Student: The target is a T9SS type A sorting domain-containing protein from Flavobacteriaceae.

Target sequence: MAADGLIYKENSENGKKRIDNFMVYPNPSNGIFSAEVNLTERGNISIKIFSFANNAMIASKKDSGELSYHLPFDLSGLPSGVYAVLLETSYGNTLRKVILE

Starting antibody Fv, numbered sequentially along each chain: VH: QVQLVQSGAEVKKPGASVKVSCKASGYTSPKLVMHWVRQAPGQGLEWMGETNKAIGYKTYNEKFKGKATMTRDTSTSTAYMELSSLRSEDTAVYYCTISDFSDDYLEYWGQGTLVTVSS VL: DIVMTQTPLSLSVTPGQPASISCRSSQSLLDDIGDYALEWYLQKPGQSPKLLIYKASNRFSGVPDRFSGSGSGTGFTLKISRVEAEDVGVYYCFQNVDTPYTFGGGTKLEIK

Predicted structure:
Amino acid sequence: MAADGLIYKENSENGKKRIDNFMVYPNPSNGIFSAEVNLTERGNISIKIFSFANNAMIASKKDSGELSYHLPFDLSGLPSGVYAVLLETSYGNTLRKVILE
Amino acid sequence: QVQLVQSGAEVKKPGASVKVSCKASGYTSPKLVMHWVRQAPGQGLEWMGETNKAIGYKTYNEKFKGKATMTRDTSTSTAYMELSSLRSEDTAVYYCTISDFSDDYLEYWGQGTLVTVSS
Amino acid sequence: DIVMTQTPLSLSVTPGQPASISCRSSQSLLDDIGDYALEWYLQKPGQSPKLLIYKASNRFSGVPDRFSGSGSGTGFTLKISRVEAEDVGVYYCFQNVDTPYTFGGGTKLEIK
């Protein structure tokens, strides 16, 4: 019996406009990559990495109070495949993918 | 064999609501993304939104926020789209369609559900 | 929102002749991975849309080789080298690089 209590996030057009830039690079990656986030207003961010193979969030980083963020990730020990990258901000959320080779 | 079977046509009065269902069978990838697309009579296609099955992440086209609500029933592999406060301009065929998170193209399509809103 | 502009709005083609449909986007369709996230769909009369081309130029499985896609940046083209009767319908380009994802307005193909 599955509850609808997922850690669910929903996009927002107003919040999306406040995300000036969101990039994940290199993509594809050998497992070492960075997330770059630029906001139009100072705000908090969280980046969560989801593994479809494990059906789980496998990495999370937070930062706060700035306009610009650069968050490195090292997932080089994980299987090749497509991973989801969830950006959560004070204003809205967005989802990207990263391909690990 | 992947199949998307949608609920039957509906005729509604203005102000009512309708819930369109889409039952997916034969799709086994954990990376399923369910999309909804509408087509008003004689008009083109309009993307309404998507739900990532594994994460539960939803993205609505802002045009349809407040009008459309996407939900799912994990026990029956059925997705739903509810349209509220129906108006005559909501008359359209509503499609469900599936992509894989890896590939993003809309590979499998339901047969469409005609919703007619008339006084 | 990314605006997708298709031309022409309709085509009337003698069987056996080529057809060309253009799609122009208001922004580059290059995605984070380096692919152009541009697709072509055909909706035959009374049917659901069906995928023809993905990533601008890749033919989907089972699509006849008379269909080809090309383009980059903001300009894309679908070509049919030799139109057949079963090609009748409305062709849509579609971008999935940035939400909301958007379709072009459609191009109706008819047999002359």

Tutor: All structures and binding effects here are computed, and none is measured.

Student: Heavy-chain Y57, in CDR-H2, rests against target K9, L86, N93, T94 and L95 and hydrogen-bonds to the N93 backbone. If the Y57R mutant were made, would it lose grip on the target?

Tutor: Yes, its predicted grip loosens greatly, and no reliable pose emerges. A charged side chain probably suits the two target leucines poorly.

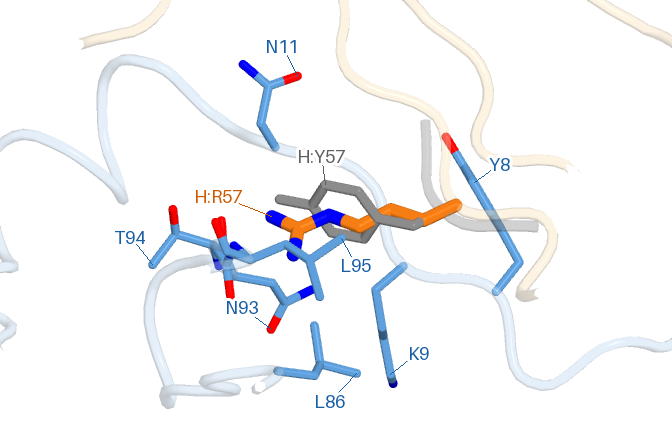
Heavy-chain Y57R is overlaid on the reference pose near target L86, N93 and L95, with the old side chain gray, the new one orange and target residues blue. The close-ups each come from a single predicted structure, whose polar contacts are dashed; some don't hold up in repeat predictions, and the text doesn't count them.

Student: In the same loop, heavy-chain A54 contacts target F50 and F52, while G56 grazes Y8. What does A54I/G56V do to binding?

Tutor: It weakens predicted binding. I54 meets target L6, F52 and N55 but not F50, and V56 meets G5 and Y8. Both add backbone hydrogen bonds, while heavy-chain K65 loses its bond to target N11. The extra bulk may disturb the fit, though neither replacement can be singled out.

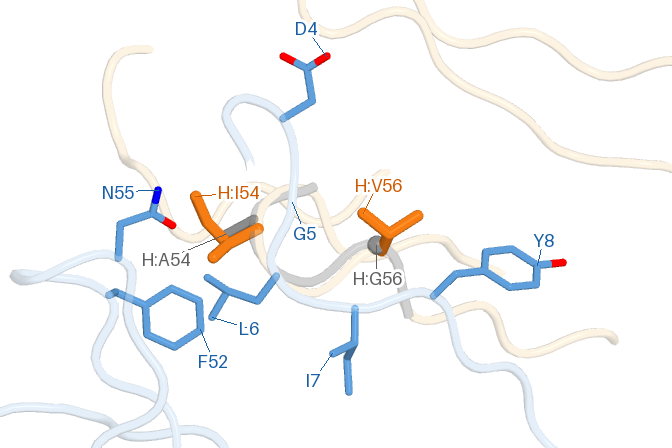
Heavy-chain A54I/G56V is shown with target G5, L6, Y8, F52 and N55.

Student: Heavy-chain P30, in CDR-H1, only brushes target F52. Could P30G weaken the interaction?

Tutor: Yes, it likely weakens it severely, leaving no dependable pose. So slight a contact hardly explains that. Proline may hold the loop in a shape that flexible glycine cannot maintain.

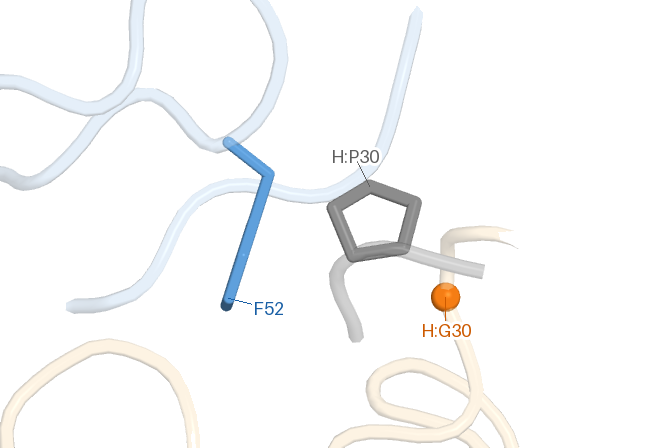
Heavy-chain P30G is overlaid on the reference pose beside target F52.

Student: Heavy-chain F101, in CDR-H3, nestles among target F52, V82, A84, L95 and K97, and its backbone hydrogen-bonds to K97. Compared with the reference, does F101L improve binding?

Tutor: No, predicted binding declines sharply, and the complex cannot be placed with confidence. Leucine is hydrophobic too, so shape may matter on this patch.

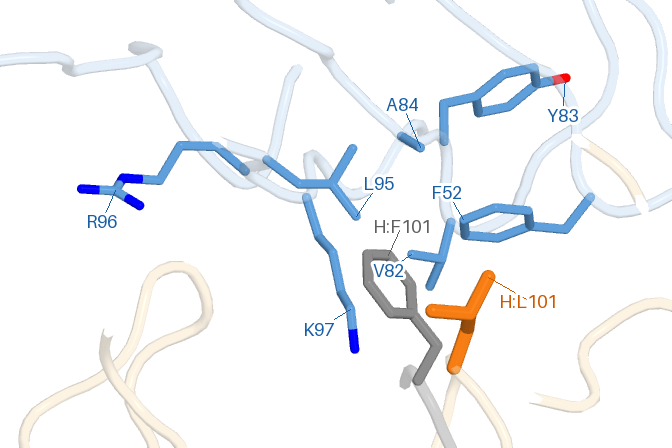
Heavy-chain F101L is shown with target F52, V82, A84, L95 and K97.

Student: Does F101W, at that same heavy-chain position, show enhanced affinity over the reference?

Tutor: No, expected affinity is greatly diminished, again without a trustworthy pose. The larger ring system may not fit where phenylalanine does.

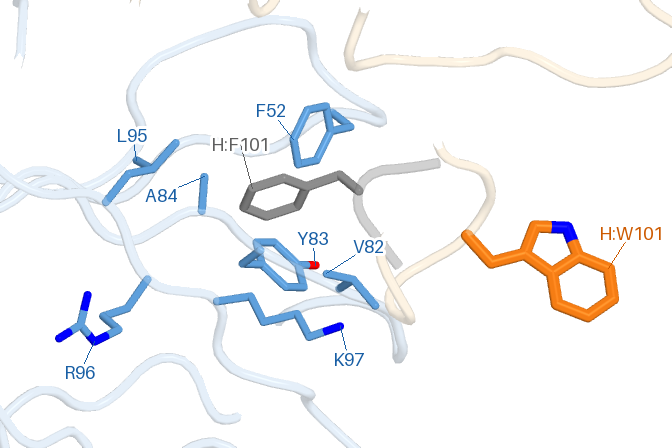
Heavy-chain F101W is overlaid on the reference pose near target F52, V82, A84 and L95.

Student: Heavy-chain I55 lies against target F50 and L95, beside the patch that F101 covers. Does heavy-chain I55D/F101Y weaken binding?

Tutor: Yes, heavily in the prediction, and no convincing pose remains. A carboxylate and a hydroxyl could each be costly to bury against nonpolar residues, but their effects cannot be separated here.

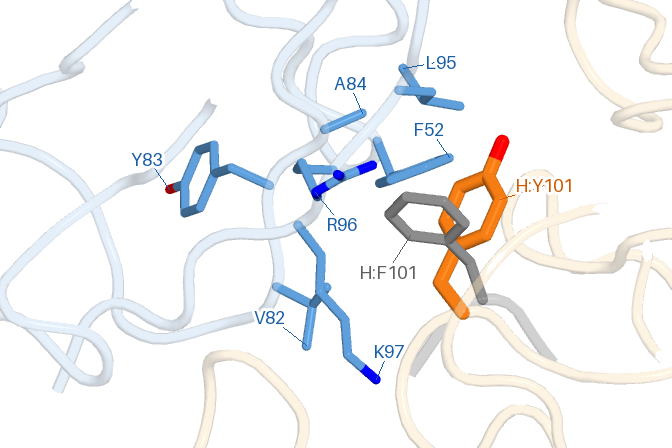
Heavy-chain F101Y is overlaid on the reference pose near target F52, V82, A84 and L95.

Student: Light-chain T99, in CDR-L3, hydrogen-bonds to target K16 through both backbone and side chain. If light-chain T99V were paired with heavy-chain F101I on the hydrophobic patch, would the mutant lose grip?

Tutor: Yes, its modelled grip is far looser. I101 keeps only target F52, and V99 just skims E13 and K16. Light-chain D32 gains contacts, but heavy-chain K31, A54 and Y57 each lose some. Valine lacks threonine's hydroxyl, which may matter, although either replacement could be responsible.

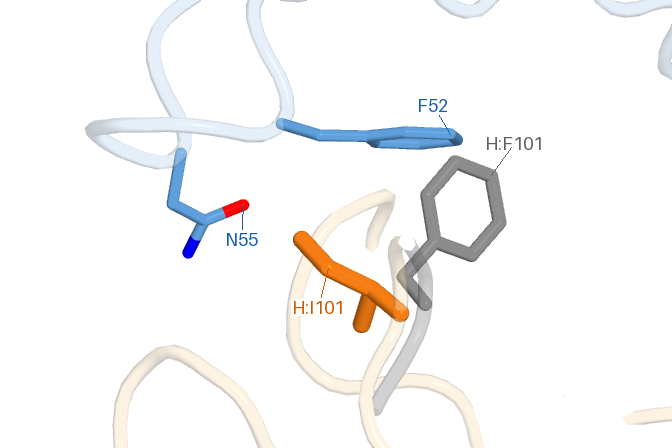
Heavy-chain F101I is shown near target F52 and N55, with the old binder overlaid on the new pose.

Student: Heavy-chain T59 touches target N11, and Y57 covers the stretch from N93 to L95 along with K9 and L86. What does Y57V/T59S do to binding?

Tutor: Nothing notable; predicted binding holds steady, and the reference stays. V57 retains target L86 and L95, S59 grazes N93, and heavy-chain N52 and I55 pick up target L95 and F52, respectively. Set beside the arginine result, this suggests that nonpolar contact at position 57 matters more than the ring or its hydrogen bond.

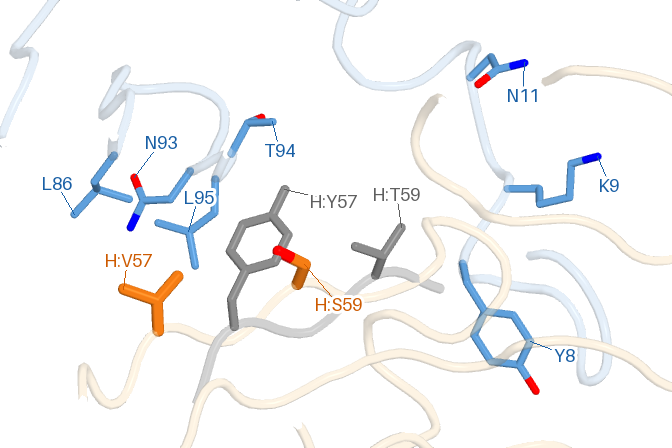
Heavy-chain Y57V/T59S is shown with target N11, L86, N93 and L95.

Student: Heavy-chain S102, in CDR-H3, contacts target V82 and bonds to K97 through its backbone. Light-chain I33, in CDR-L1, leans on target K97 and I99. Could S102A/I33Q weaken the interaction?

Tutor: Unlikely; it is predicted to strengthen it, and this mutant becomes the reference. A102 preserves serine's contacts, Q33 adds target N27, and heavy-chain K31 reaches V82. Alanine may suit the nonpolar valine and glutamine the polar asparagine, but the gain belongs to the pair.

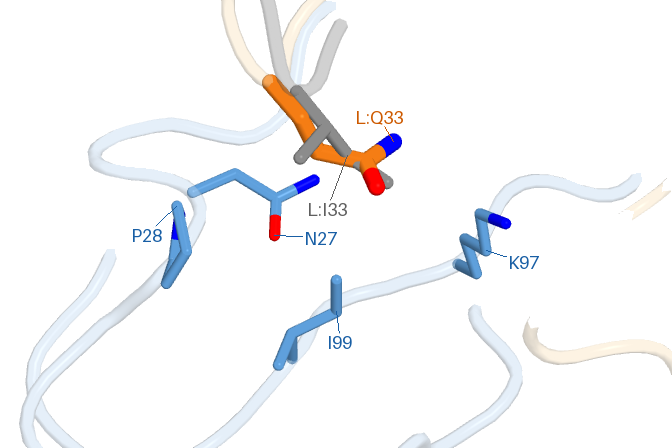
Light-chain I33Q is shown with target N27, K97 and I99.

Student: Heavy-chain N52, in CDR-H2, makes only glancing contact with target F52 and L95. Compared with the new reference, does N52L improve binding?

Tutor: Yes, computed binding improves, so N52L is carried forward too. The leucine settles against target F52, although heavy-chain I55 lets go of L95. A hydrocarbon side chain is probably a better neighbor for that aromatic ring than a polar amide.

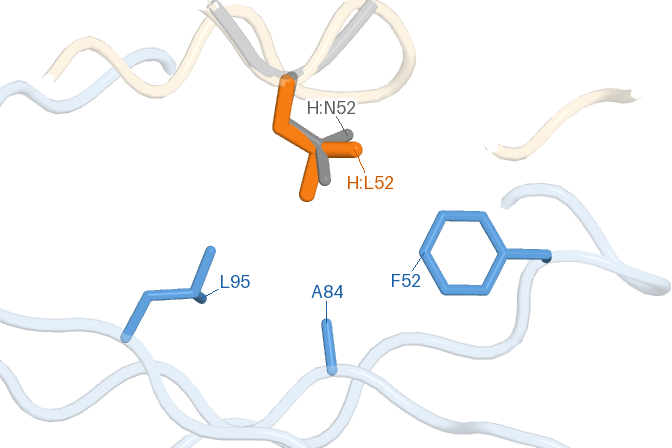
Heavy-chain N52L is shown with target F52, A84 and L95.

Student: Heavy-chain F101 still covers target F52, V82, A84, L95 and K97. Does F101I alone show enhanced affinity over this reference?

Tutor: No, predicted affinity is comparable, so phenylalanine stays. Isoleucine keeps those contacts except V82. The pose shifts, with heavy-chain T59 and light-chain D32 gaining hydrogen bonds while heavy-chain A54 and Y57 lose contacts. A ring is apparently dispensable in this setting. That casts suspicion on light-chain T99V in the earlier pair, but the reference has changed since then, so it is not proof.

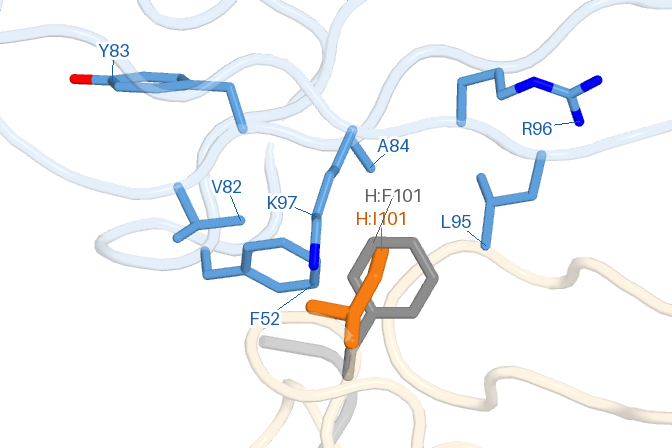
Heavy-chain F101I is shown with target F52, V82, A84, L95 and K97.

Student: Heavy-chain V33, in CDR-H1, has no lasting target contact, and light-chain D98, in CDR-L3, forms a salt bridge with target K16. Does V33I/D98E weaken binding?

Tutor: Yes, the prediction is that it does. I33 still makes no stable contact, and E98 pairs with target K17 instead. The pose moves, and heavy-chain A54 loses target F50 while Y57 loses K9 and E10. The longer acid may favor a different alignment, though the added bulk of I33 could also contribute.

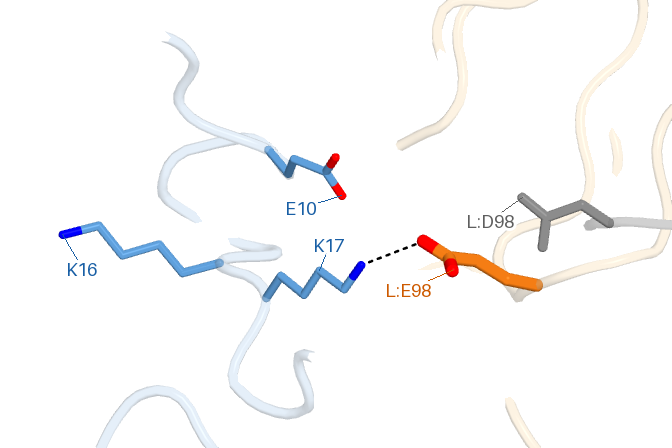
Light-chain D98E is shown with target E10, K16 and K17.

Student: Heavy-chain T59 touches target N11, while light-chain D32, in CDR-L1, now just brushes N27 and R96. If the T59N/D32F mutant were made, would it lose grip?

Tutor: Yes, its grip is expected to loosen. F32 lies against target N27, K97 and I99, and N59 only skims N93. In the shifted pose, heavy-chain Y57 loses target K9, E10 and its bond to N93. Some of those losses were tolerated before, so they do not fully explain the decline. Removing an acid near target R96 and K97 may count, but neither replacement is isolated.

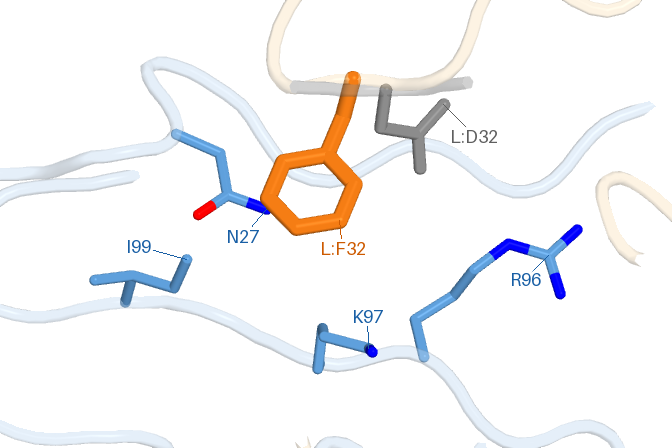
Light-chain D32F is shown with target N27, R96, K97 and I99.

Student: Heavy-chain D103, in CDR-H3, is only marginally in touch with target K97. What does D103E do to binding?

Tutor: Nothing notable in the prediction, and the reference stays. Glutamate makes the same faint contact and keeps the charge, so its extra length seems to matter little.

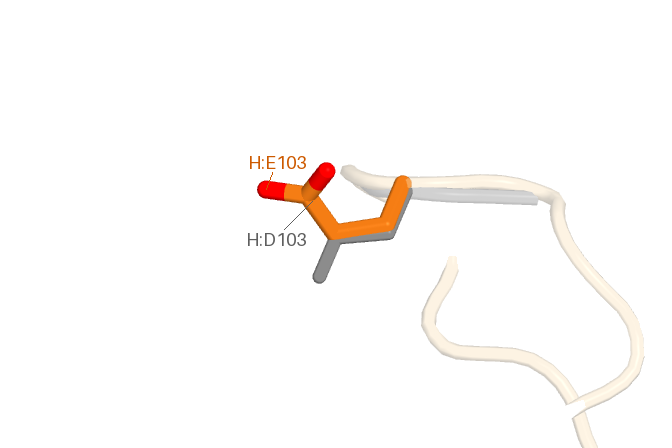
Heavy-chain D103E is shown with no target residue near enough to draw.

Student: Could heavy-chain F101Q, on the patch around target F52, A84 and L95, weaken the interaction?

Tutor: Yes, it likely weakens it drastically, with no credible pose. Isoleucine was tolerated in this same reference, so burying a polar amide is the probable problem.

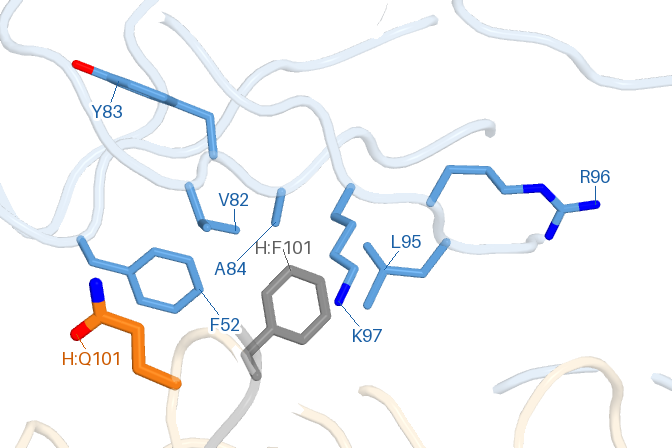
Heavy-chain F101Q is overlaid on the reference pose near target F52, V82, A84 and L95.

Student: Which design comes out best overall?

Tutor: The one carrying heavy-chain N52L/S102A and light-chain I33Q. It is predicted to bind better than the start, with a confidently modelled interface.

Final sequence: VH: QVQLVQSGAEVKKPGASVKVSCKASGYTSPKLVMHWVRQAPGQGLEWMGETLKAIGYKTYNEKFKGKATMTRDTSTSTAYMELSSLRSEDTAVYYCTISDFADDYLEYWGQGTLVTVSS VL: DIVMTQTPLSLSVTPGQPASISCRSSQSLLDDQGDYALEWYLQKPGQSPKLLIYKASNRFSGVPDRFSGSGSGTGFTLKISRVEAEDVGVYYCFQNVDTPYTFGGGTKLEIK

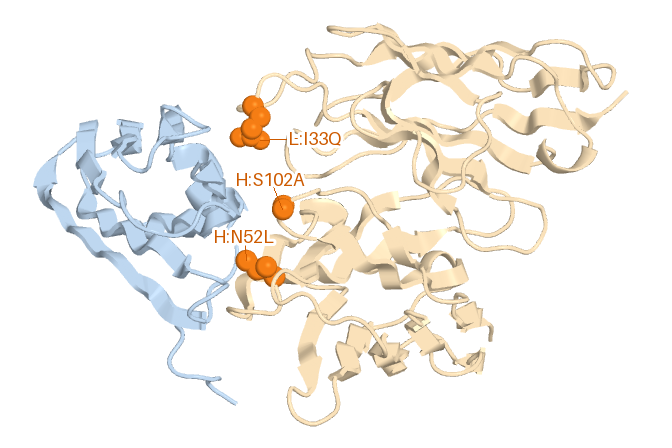
The whole final complex shows the target in pale blue and the binder in pale orange, with side chains that differ from the start as orange spheres.

Student: What does this target want from a binder?

Tutor: The predictions favor well-fitted nonpolar side chains over target F50, F52, V82, A84, L86 and L95. In the heavy chain, that means phenylalanine at 101, or isoleucine in the final background, along with leucine at 52 and proline at 30. Position 57 takes tyrosine, or valine alongside T59S. A54 and I55 cover target F50, and heavy-chain A102 with light-chain Q33 is favored as a pair.

Around that patch, the best design keeps polar anchors. Heavy-chain D104 forms a salt bridge with target K97, the heavy-chain K58 backbone bonds to target K9 and N11, and light-chain D98 and T99 hold target K16.

The predictions argue against arginine at heavy-chain 57, glycine at 30, and glutamine, tryptophan or leucine at 101. With less certainty, since these came in pairs, they also discourage adding bulk at heavy-chain 54 and 56, putting an acid at 55, or changing light-chain D32, D98 and T99.